Engineer: The target is a DUF1934 domain-containing protein from Bacillales.

Target sequence: MSEESIPVHVSMQTQVEQAGEQKRIAVSGYGEVVQKTESTYVTFTEELEDIGDVKTIIKIQSGGLTVLRNGAVSMRQVYTKGEETEGSYETPYAKFQTLAKTEDVKVQWYENSDLLGKLTFVYDLELQGQLAGHYEVEIKIKEEKQ

Starting minibinder: MTEKQKEVLEKAKKTVEKKFSDPEKLKPLDSEKLQIQEGKGPKGEPQYAFFAMYKLELILYVADEDENGNITVKMFENVDFGTLKEIKN

Predicted complex (target, then binder):
């Protein structure tokens, strides 16, 4: 088990589909990976020019992922393959409930590569009972070497 | 929705309609599934918050009611990216 952090660059690509429309969201940032006994944590800070920093923590464990995002909006969402899981979305004005209906979660770690890992998860998201979209997320984790 | 919430929603729709060139963006505010959360603004005034989605455009509306019953509305985009970006004229 590792108690040391590995500096990384994280890129996250999200495809969202709803009502015949599609959009792609791409964010990236520097952070670290920490491997523990039953879980792995990936953290990074997103670089958003007009909006300020968003810090993301991804807890990876057998059975799924937990994503926490902290910035002007705070969110916490669990993604478990084949399950519907509740989450939250908190703004300075109100806290909203989310429901993630997760189709798939894949976690891949690589050896002998600057690409340390790749996370993919696919889900439908509801925000306060309204369908917000179908999400396909890919996260690439690259080791930041000297 | 309560009758007060419906009144606030109608005033909010009138307040923001001038800010959209596409009136279709107002139609999600007619949804029976719309949920309004009540709170307090910075001066302790009644505050009403609600989300509405037009296709992939998720907008957070925040309506403050003053002591005379007048409504002011702030709108925020990019909420689904973990941020709040106020939409200004």
């Amino acid at each position: 088990m590792s108690e040391e952090s590995i500096p990384v660059h994280v890129s996250m690509q999200t495809q969202v589909e709803q009502a015949g429309e599609q959009k792609r969201i791409a964010v990236s940032g520097y952070g670290e990976v920490v491997q523990k006994t039953e879980s792995t944590y990936v953290t990074f800070t997103e670089e958003l020019e007009d909006i300020g920093d968003v810090k993301t923590i991804i807890k990876i464990q057998s059975g799924g992922l937990t994503v926490l995002r902290n910035g002007a909006v705070s969110m916490r969402q669990v993604y478990t393959k084949g399950e519907e899981t509740e989450g939250s979305y908190e703004t300075p004005y109100a806290k909203f409930q989310t429901l993630a209906k997760t189709e798939d979660v894949k976690v891949q770690w690589y050896e002998n590569s600057d690409l340390l890992g790749k996370l993919t998860f696919v889900y439908d998201l509801e925000l306060q009972g309204q369908l917000a979209g179908h999400y396909e997320v890919e996260i690439k984790i690259k080791e930041e070497k000297q | 929705m309560t009758e007060k919430q419906k009144e606030v929603l109608e005033k909010a729709k009138k307040t923001v309609e001038k800010k959209f060139s596409d009136p279709e963006k107002l139609k999600p505010l007619d949804s029976e599934k719309l949920q309004i959360q009540e709170g307090k603004g910075p001066k302790g005034e009644p505050q009403y918050a609600f989300f509405a989605m037009y296709k992939l455009e998720l907008i957070l509306y925040v309506a403050d009611e003053d002591e005379n019953g007048n409504i002011t509305v702030k709108m925020f985009e990019n909420v689904d990216f973990g941020t709040l970006k106020e939409i200004k004229n």

Analyst: All structures and binding outcomes here are computed, not measured.

Engineer: What does M53I+K74R do?

Analyst: It is predicted to be beneficial and becomes the incumbent. On binder strand 2, Ile53 keeps methionine's contact with target Ala132 and adds Gln130. On strand 4, Arg74 lies against target Tyr93 and hydrogen-bonds to it, where lysine had no lasting contact. Either edit could account for the gain.

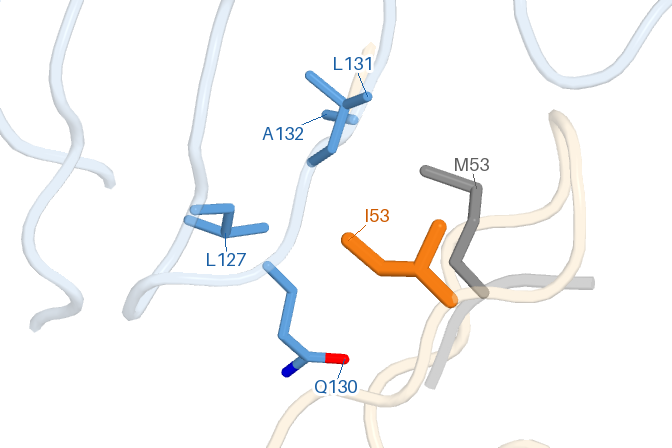
M53I near target Gln130 and Ala132, with the old side chain gray, the new one orange and target residues blue. These views use one predicted model apiece and draw its polar contacts as dashes; some don't hold up in repeat predictions, and the text doesn't count them.

Engineer: How about F51L+F76Y?

Analyst: It is predicted to be neutral, so the incumbent stays. Leu51 on strand 2 holds target Phe96 and Leu127 but loses Tyr89 and a backbone hydrogen bond to Gln130. The binder's Tyr76 adds a hydrogen bond to target Tyr93, perhaps compensating.

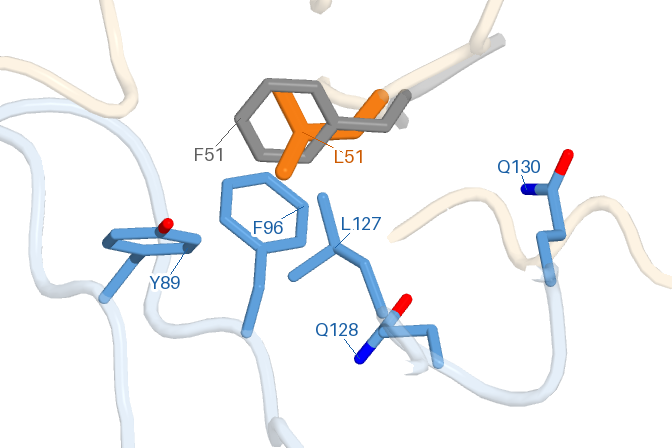
F51L near target Tyr89, Phe96 and Leu127.

Engineer: And A49K+F51V+V62A+F81V?

Analyst: That is a poorer predicted binder. Its Lys49 reaches the backbone of target Lys95, and Val81 adds target Thr14. However, Val51 loses target Tyr89, and Ala62 on strand 3 loses target Tyr93. The shorter side chains may leave these aromatic rings less well covered.

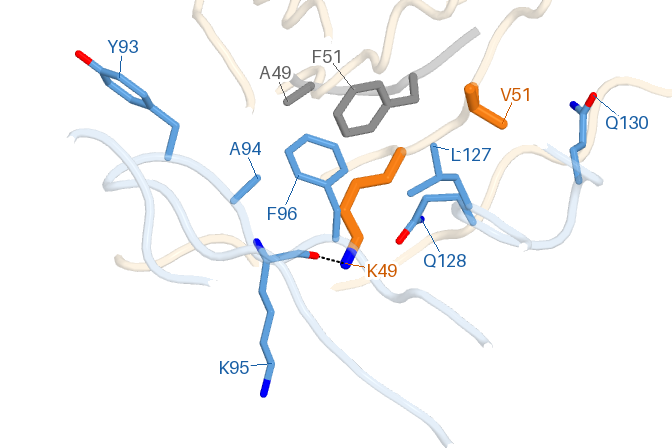
F51V and A49K near target Lys95, Phe96 and Leu127.

Engineer: What happens with A52L+L56K?

Analyst: A large predicted loss follows. The binder's loop residue Leu56 rested across target Val16, Glu17, Gln18 and Glu21 through Lys23. Lysine keeps only Glu21, and their salt bridge apparently cannot replace that broad packing. Binder Leu52 finds no consistent partner and may also contribute.

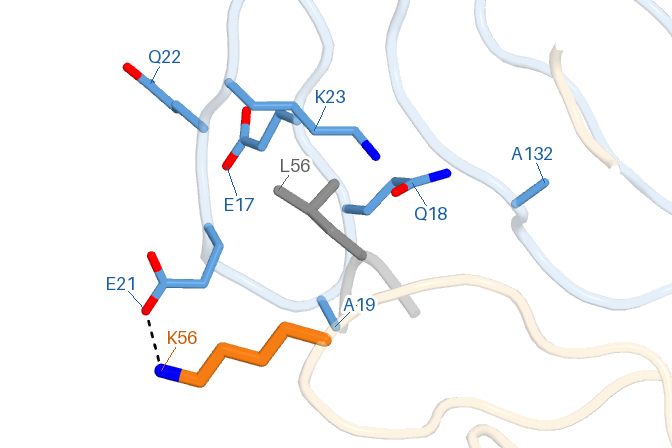
L56K near target Gln18, Glu21 and Lys23.

Engineer: What about L60R+D80Q?

Analyst: The predicted effect is strongly negative. Leu60 on strand 3 sat against target Thr91 and Phe96, while the binder's Asp80 formed a salt bridge with target Lys23. The variant cannot be placed reliably, so its contacts are unknown. Putting a charge into a largely nonpolar patch is one plausible cause.

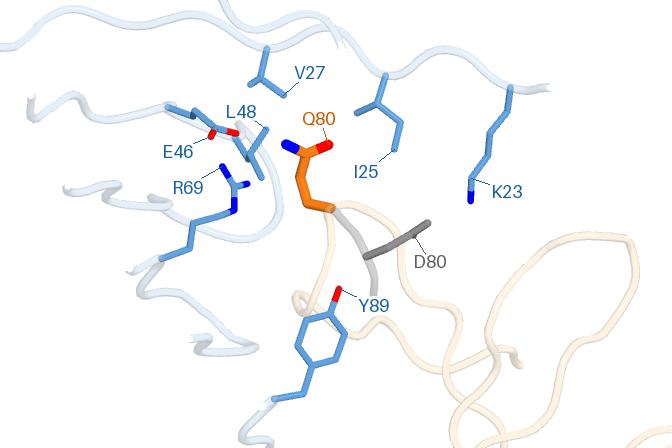
D80Q, overlaid on the earlier design's pose, near target Lys23, Arg69 and Tyr89.

Engineer: How does Q37W+V62M fare?

Analyst: It is expected to hurt considerably. Gln37 on strand 1 touched target Ala94 and Phe96 and hydrogen-bonded to the Lys95 backbone. Tryptophan meets just Tyr93 and Ala94, suggesting it is too bulky to fit beside Phe96. The binder's Met62 retains valine's contact with target Tyr93.

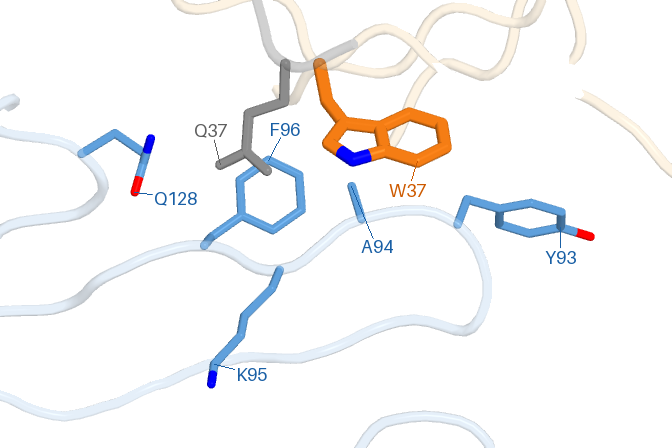
Q37W near target Tyr93, Ala94 and Phe96.

Engineer: What comes of Q47R+L58F+D80L+F81E?

Analyst: This trial gives a predicted gain and a new incumbent. Binder Arg47 now rests on target Tyr93, and Phe58 covers target Leu127 and Ala132, where both old residues made only glancing contact. In the binder loop, Glu81 gives up phenylalanine's contact with target Ile25 and takes over the salt bridge to target Lys23, while Leu80 reaches target Tyr135. The benefit may come from adding packing while preserving the charge pair.

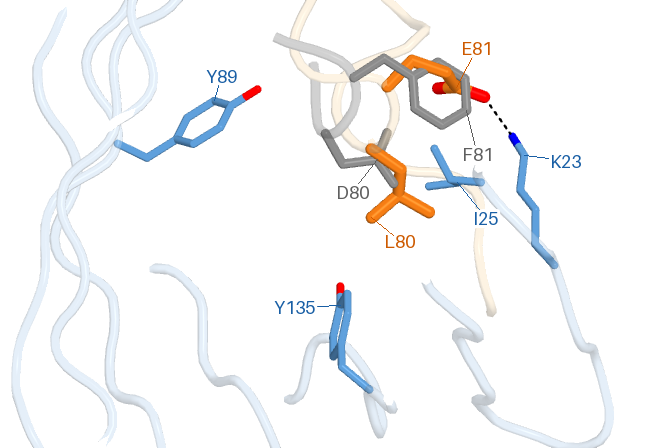
D80L and F81E near target Lys23, Ile25 and Tyr135.

Engineer: And A49Y+R74M?

Analyst: It is predicted to be deleterious. On strand 2, Tyr49 trades alanine's contact with target Phe96 for Tyr93 and Ala94, and the binder's Gln37 loses Phe96 too. Met74, like arginine, touches target Tyr93. The larger residue at 49 may disturb the fit around Phe96.

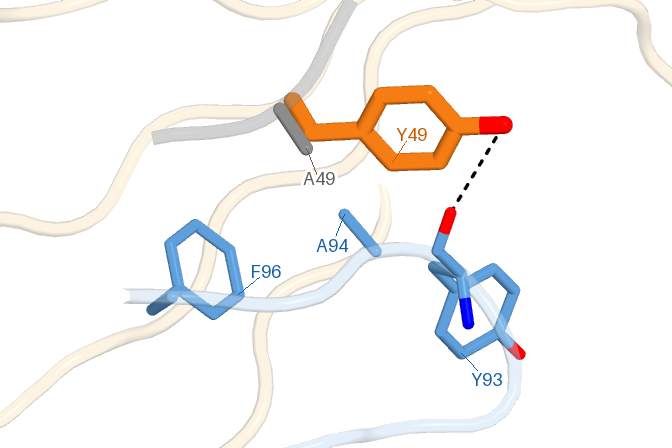
A49Y near target Tyr93, Ala94 and Phe96.

Engineer: What about Q37V+F58Y+R74K+N78A?

Analyst: Predicted binding is about unchanged, and the incumbent remains. Binder Val37 keeps target Phe96 without the hydrogen bond to Lys95. Tyr58 bonds to the backbone of target Ala132 but leaves Leu127, Lys74 loses target Tyr93, and Ala78 only grazes target Tyr89. Gains and losses may cancel.

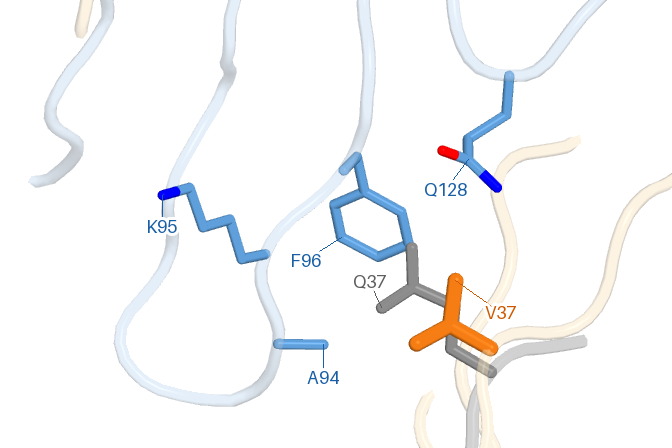
Q37V near target Lys95 and Phe96.

Engineer: How does E17L+F51I compare?

Analyst: It is a better predicted binder, and both edits carry forward. The binder's Ile51 keeps phenylalanine's packing with target Tyr89, Phe96 and Leu127, but drops a backbone hydrogen bond to Gln128. Binder position 17, in helix 1, has no persistent target contact either way. The contacts do not explain this gain.

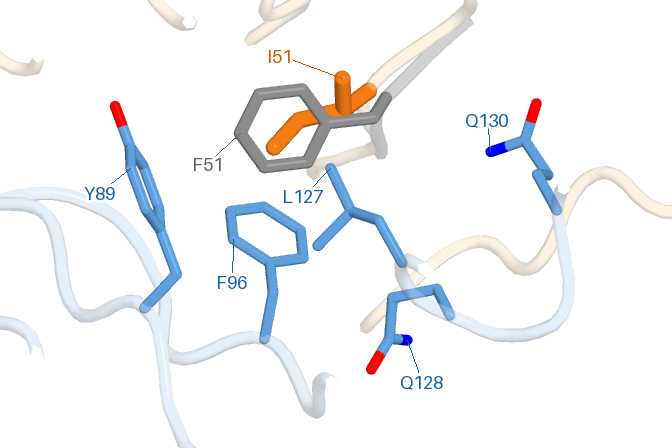
F51I near target Tyr89, Phe96 and Leu127.

Engineer: What does F76L+E81Y do?

Analyst: The predicted effect is neutral, so neither edit is kept. Binder Leu76 still meets target Tyr93, and Tyr81 exchanges the salt bridge with target Lys23 for packing against Ile25. That loop position seems able to use either chemistry.

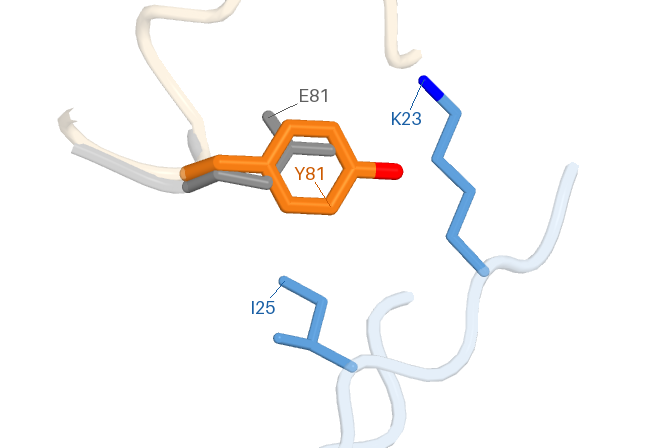
E81Y near target Lys23 and Ile25.

Engineer: And Q35E+F58M+V62A+L80M?

Analyst: Together they are expected to hurt. Binder Met58 loses target Leu127, and Met80 touches only target Leu125, where leucine reached Val16, Ile25 and Tyr135. Glu35 hydrogen-bonds to target Gln128 but no longer packs there, while Ala62 keeps target Tyr93. Reduced nonpolar coverage is a likely cost.

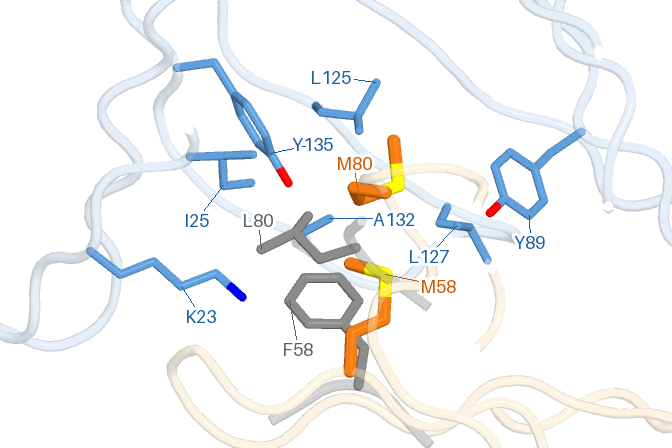
L80M and F58M near target Ile25, Leu125, Leu127 and Tyr135.

Engineer: How about I53L+L60M+E81D+L84F?

Analyst: The predicted effect is negative. Binder Leu53 loses isoleucine's packing with target Leu127, Gln130 and Ala132. Asp81 switches its salt bridge from target Lys23 to Arg69, close to the like-charged Glu46. These costs may outweigh Met60 adding target Tyr93, while Phe84 trades target Val73 for Tyr89.

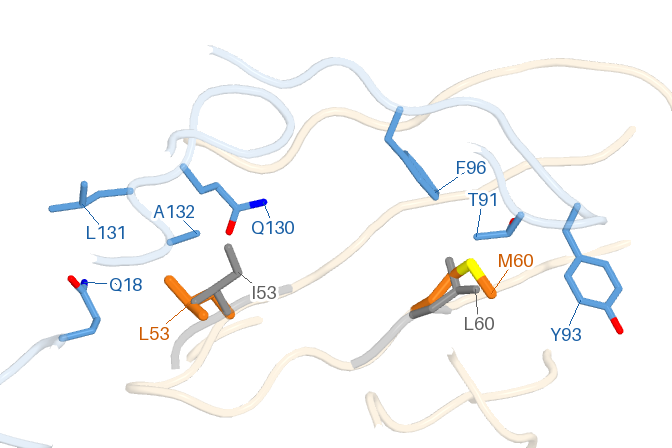
I53L and L60M near target Thr91, Phe96, Gln130 and Ala132.

Engineer: What happens with Q37Y+L84Q?

Analyst: It is a much poorer predicted binder. Its Tyr37 leaves target Phe96 for Ala94, echoing tryptophan. In the binder loop, Gln84 keeps target Val73 but loses Thr91, and a polar amide probably suits that spot less well than leucine.

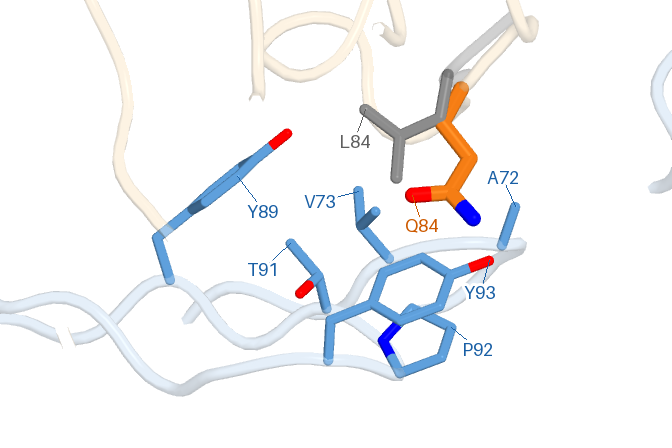
L84Q near target Val73 and Thr91.

Engineer: And I51F+L84F?

Analyst: The pair is predicted to be strongly deleterious. Binder Phe84 moves from target Thr91 onto Tyr89, while binder positions 51 and 79 both lose that tyrosine. Phe51 was tolerated earlier, so the ring at 84 may be displacing useful contacts, though the reversion could contribute.

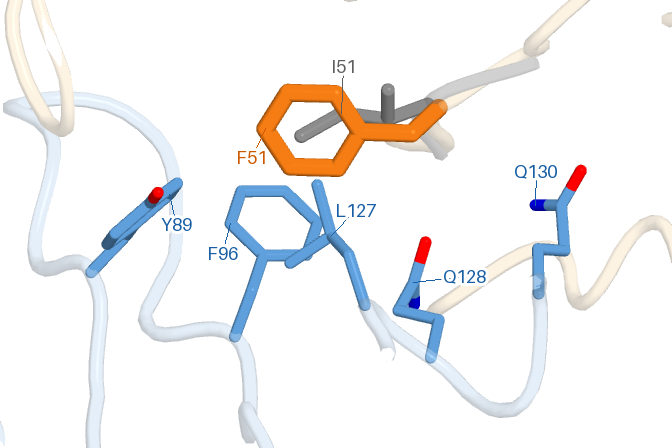
I51F near target Tyr89, Phe96 and Leu127.

Engineer: What about A49D+A52L?

Analyst: This brings a large predicted loss. Binder Asp49 presses against target Tyr93 and Ala94 with no salt bridge to offset its charge, and binder Ile51 loses its backbone hydrogen bond to target Gln130. Leu52 again has no stable contact and has now appeared in two large losses, so either edit may be responsible.

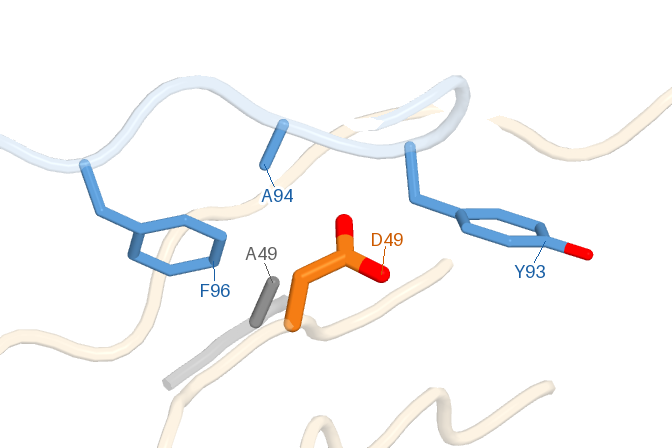
A49D near target Tyr93, Ala94 and Phe96.

Engineer: How does V16T+Q37V fare?

Analyst: It is expected to help and becomes the incumbent. Binder Val37 keeps target Phe96 while giving up a hydrogen bond to Gln128, and Thr16 in helix 1 stays out of steady contact. A compact, strand-favoring valine may suit position 37, but it also appeared in a neutral trial, and the contacts leave the credit unsettled.

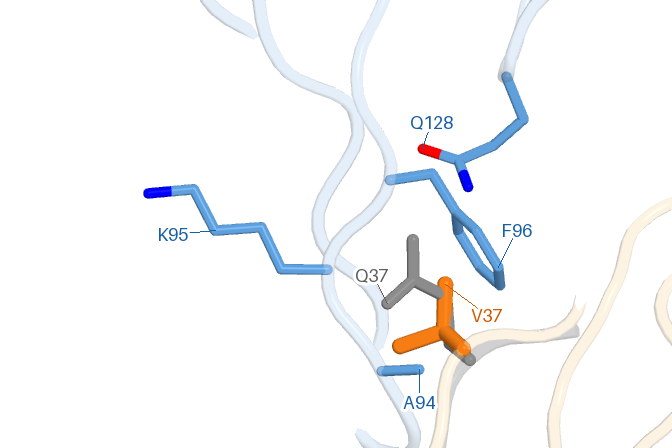
Q37V near target Phe96 and Gln128.

Engineer: Which design is best overall?

Analyst: The present incumbent, a far better predicted binder than the start. It carries V16T+E17L+Q37V+Q47R+F51I+M53I+L58F+K74R+D80L+F81E.

Final sequence: MTEKQKEVLEKAKKTTLKKFSDPEKLKPLDSEKLQIVEGKGPKGEPRYAFIAIYKLEFILYVADEDENGNITVRMFENVLEGTLKEIKN

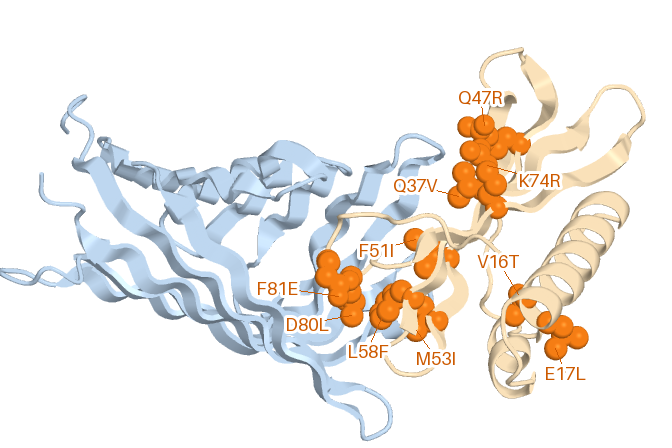
The final complex, with the target pale blue, the binder pale orange and changed side chains as orange spheres.

Engineer: What does this target want from a binder?

Analyst: The predictions favor a closely fitted nonpolar sheet face. Binder Val37, Ala49, Ile51 and Leu60 surround target Phe96, while Ile53 and Phe58 cover target Leu127 and Ala132. Binder Arg47, Val62 and Phe76 meet target Tyr93.

In the loops, they favor leucines: at 56 against target Val16 and its neighbors, at 80 against target Ile25 and Tyr135, and at 84 against target Val73 and Thr91. Binder Val79 holds target Tyr89, and Lys55 and Glu81 pair with target Glu21 and Lys23, although tyrosine also seems acceptable at 81.

They disfavor large aromatics at binder position 37, enlarging 49 or 52, positive charge at 56 or 60, and phenylalanine or glutamine at 84. Every trial combines edits, so these single-position preferences remain inferences.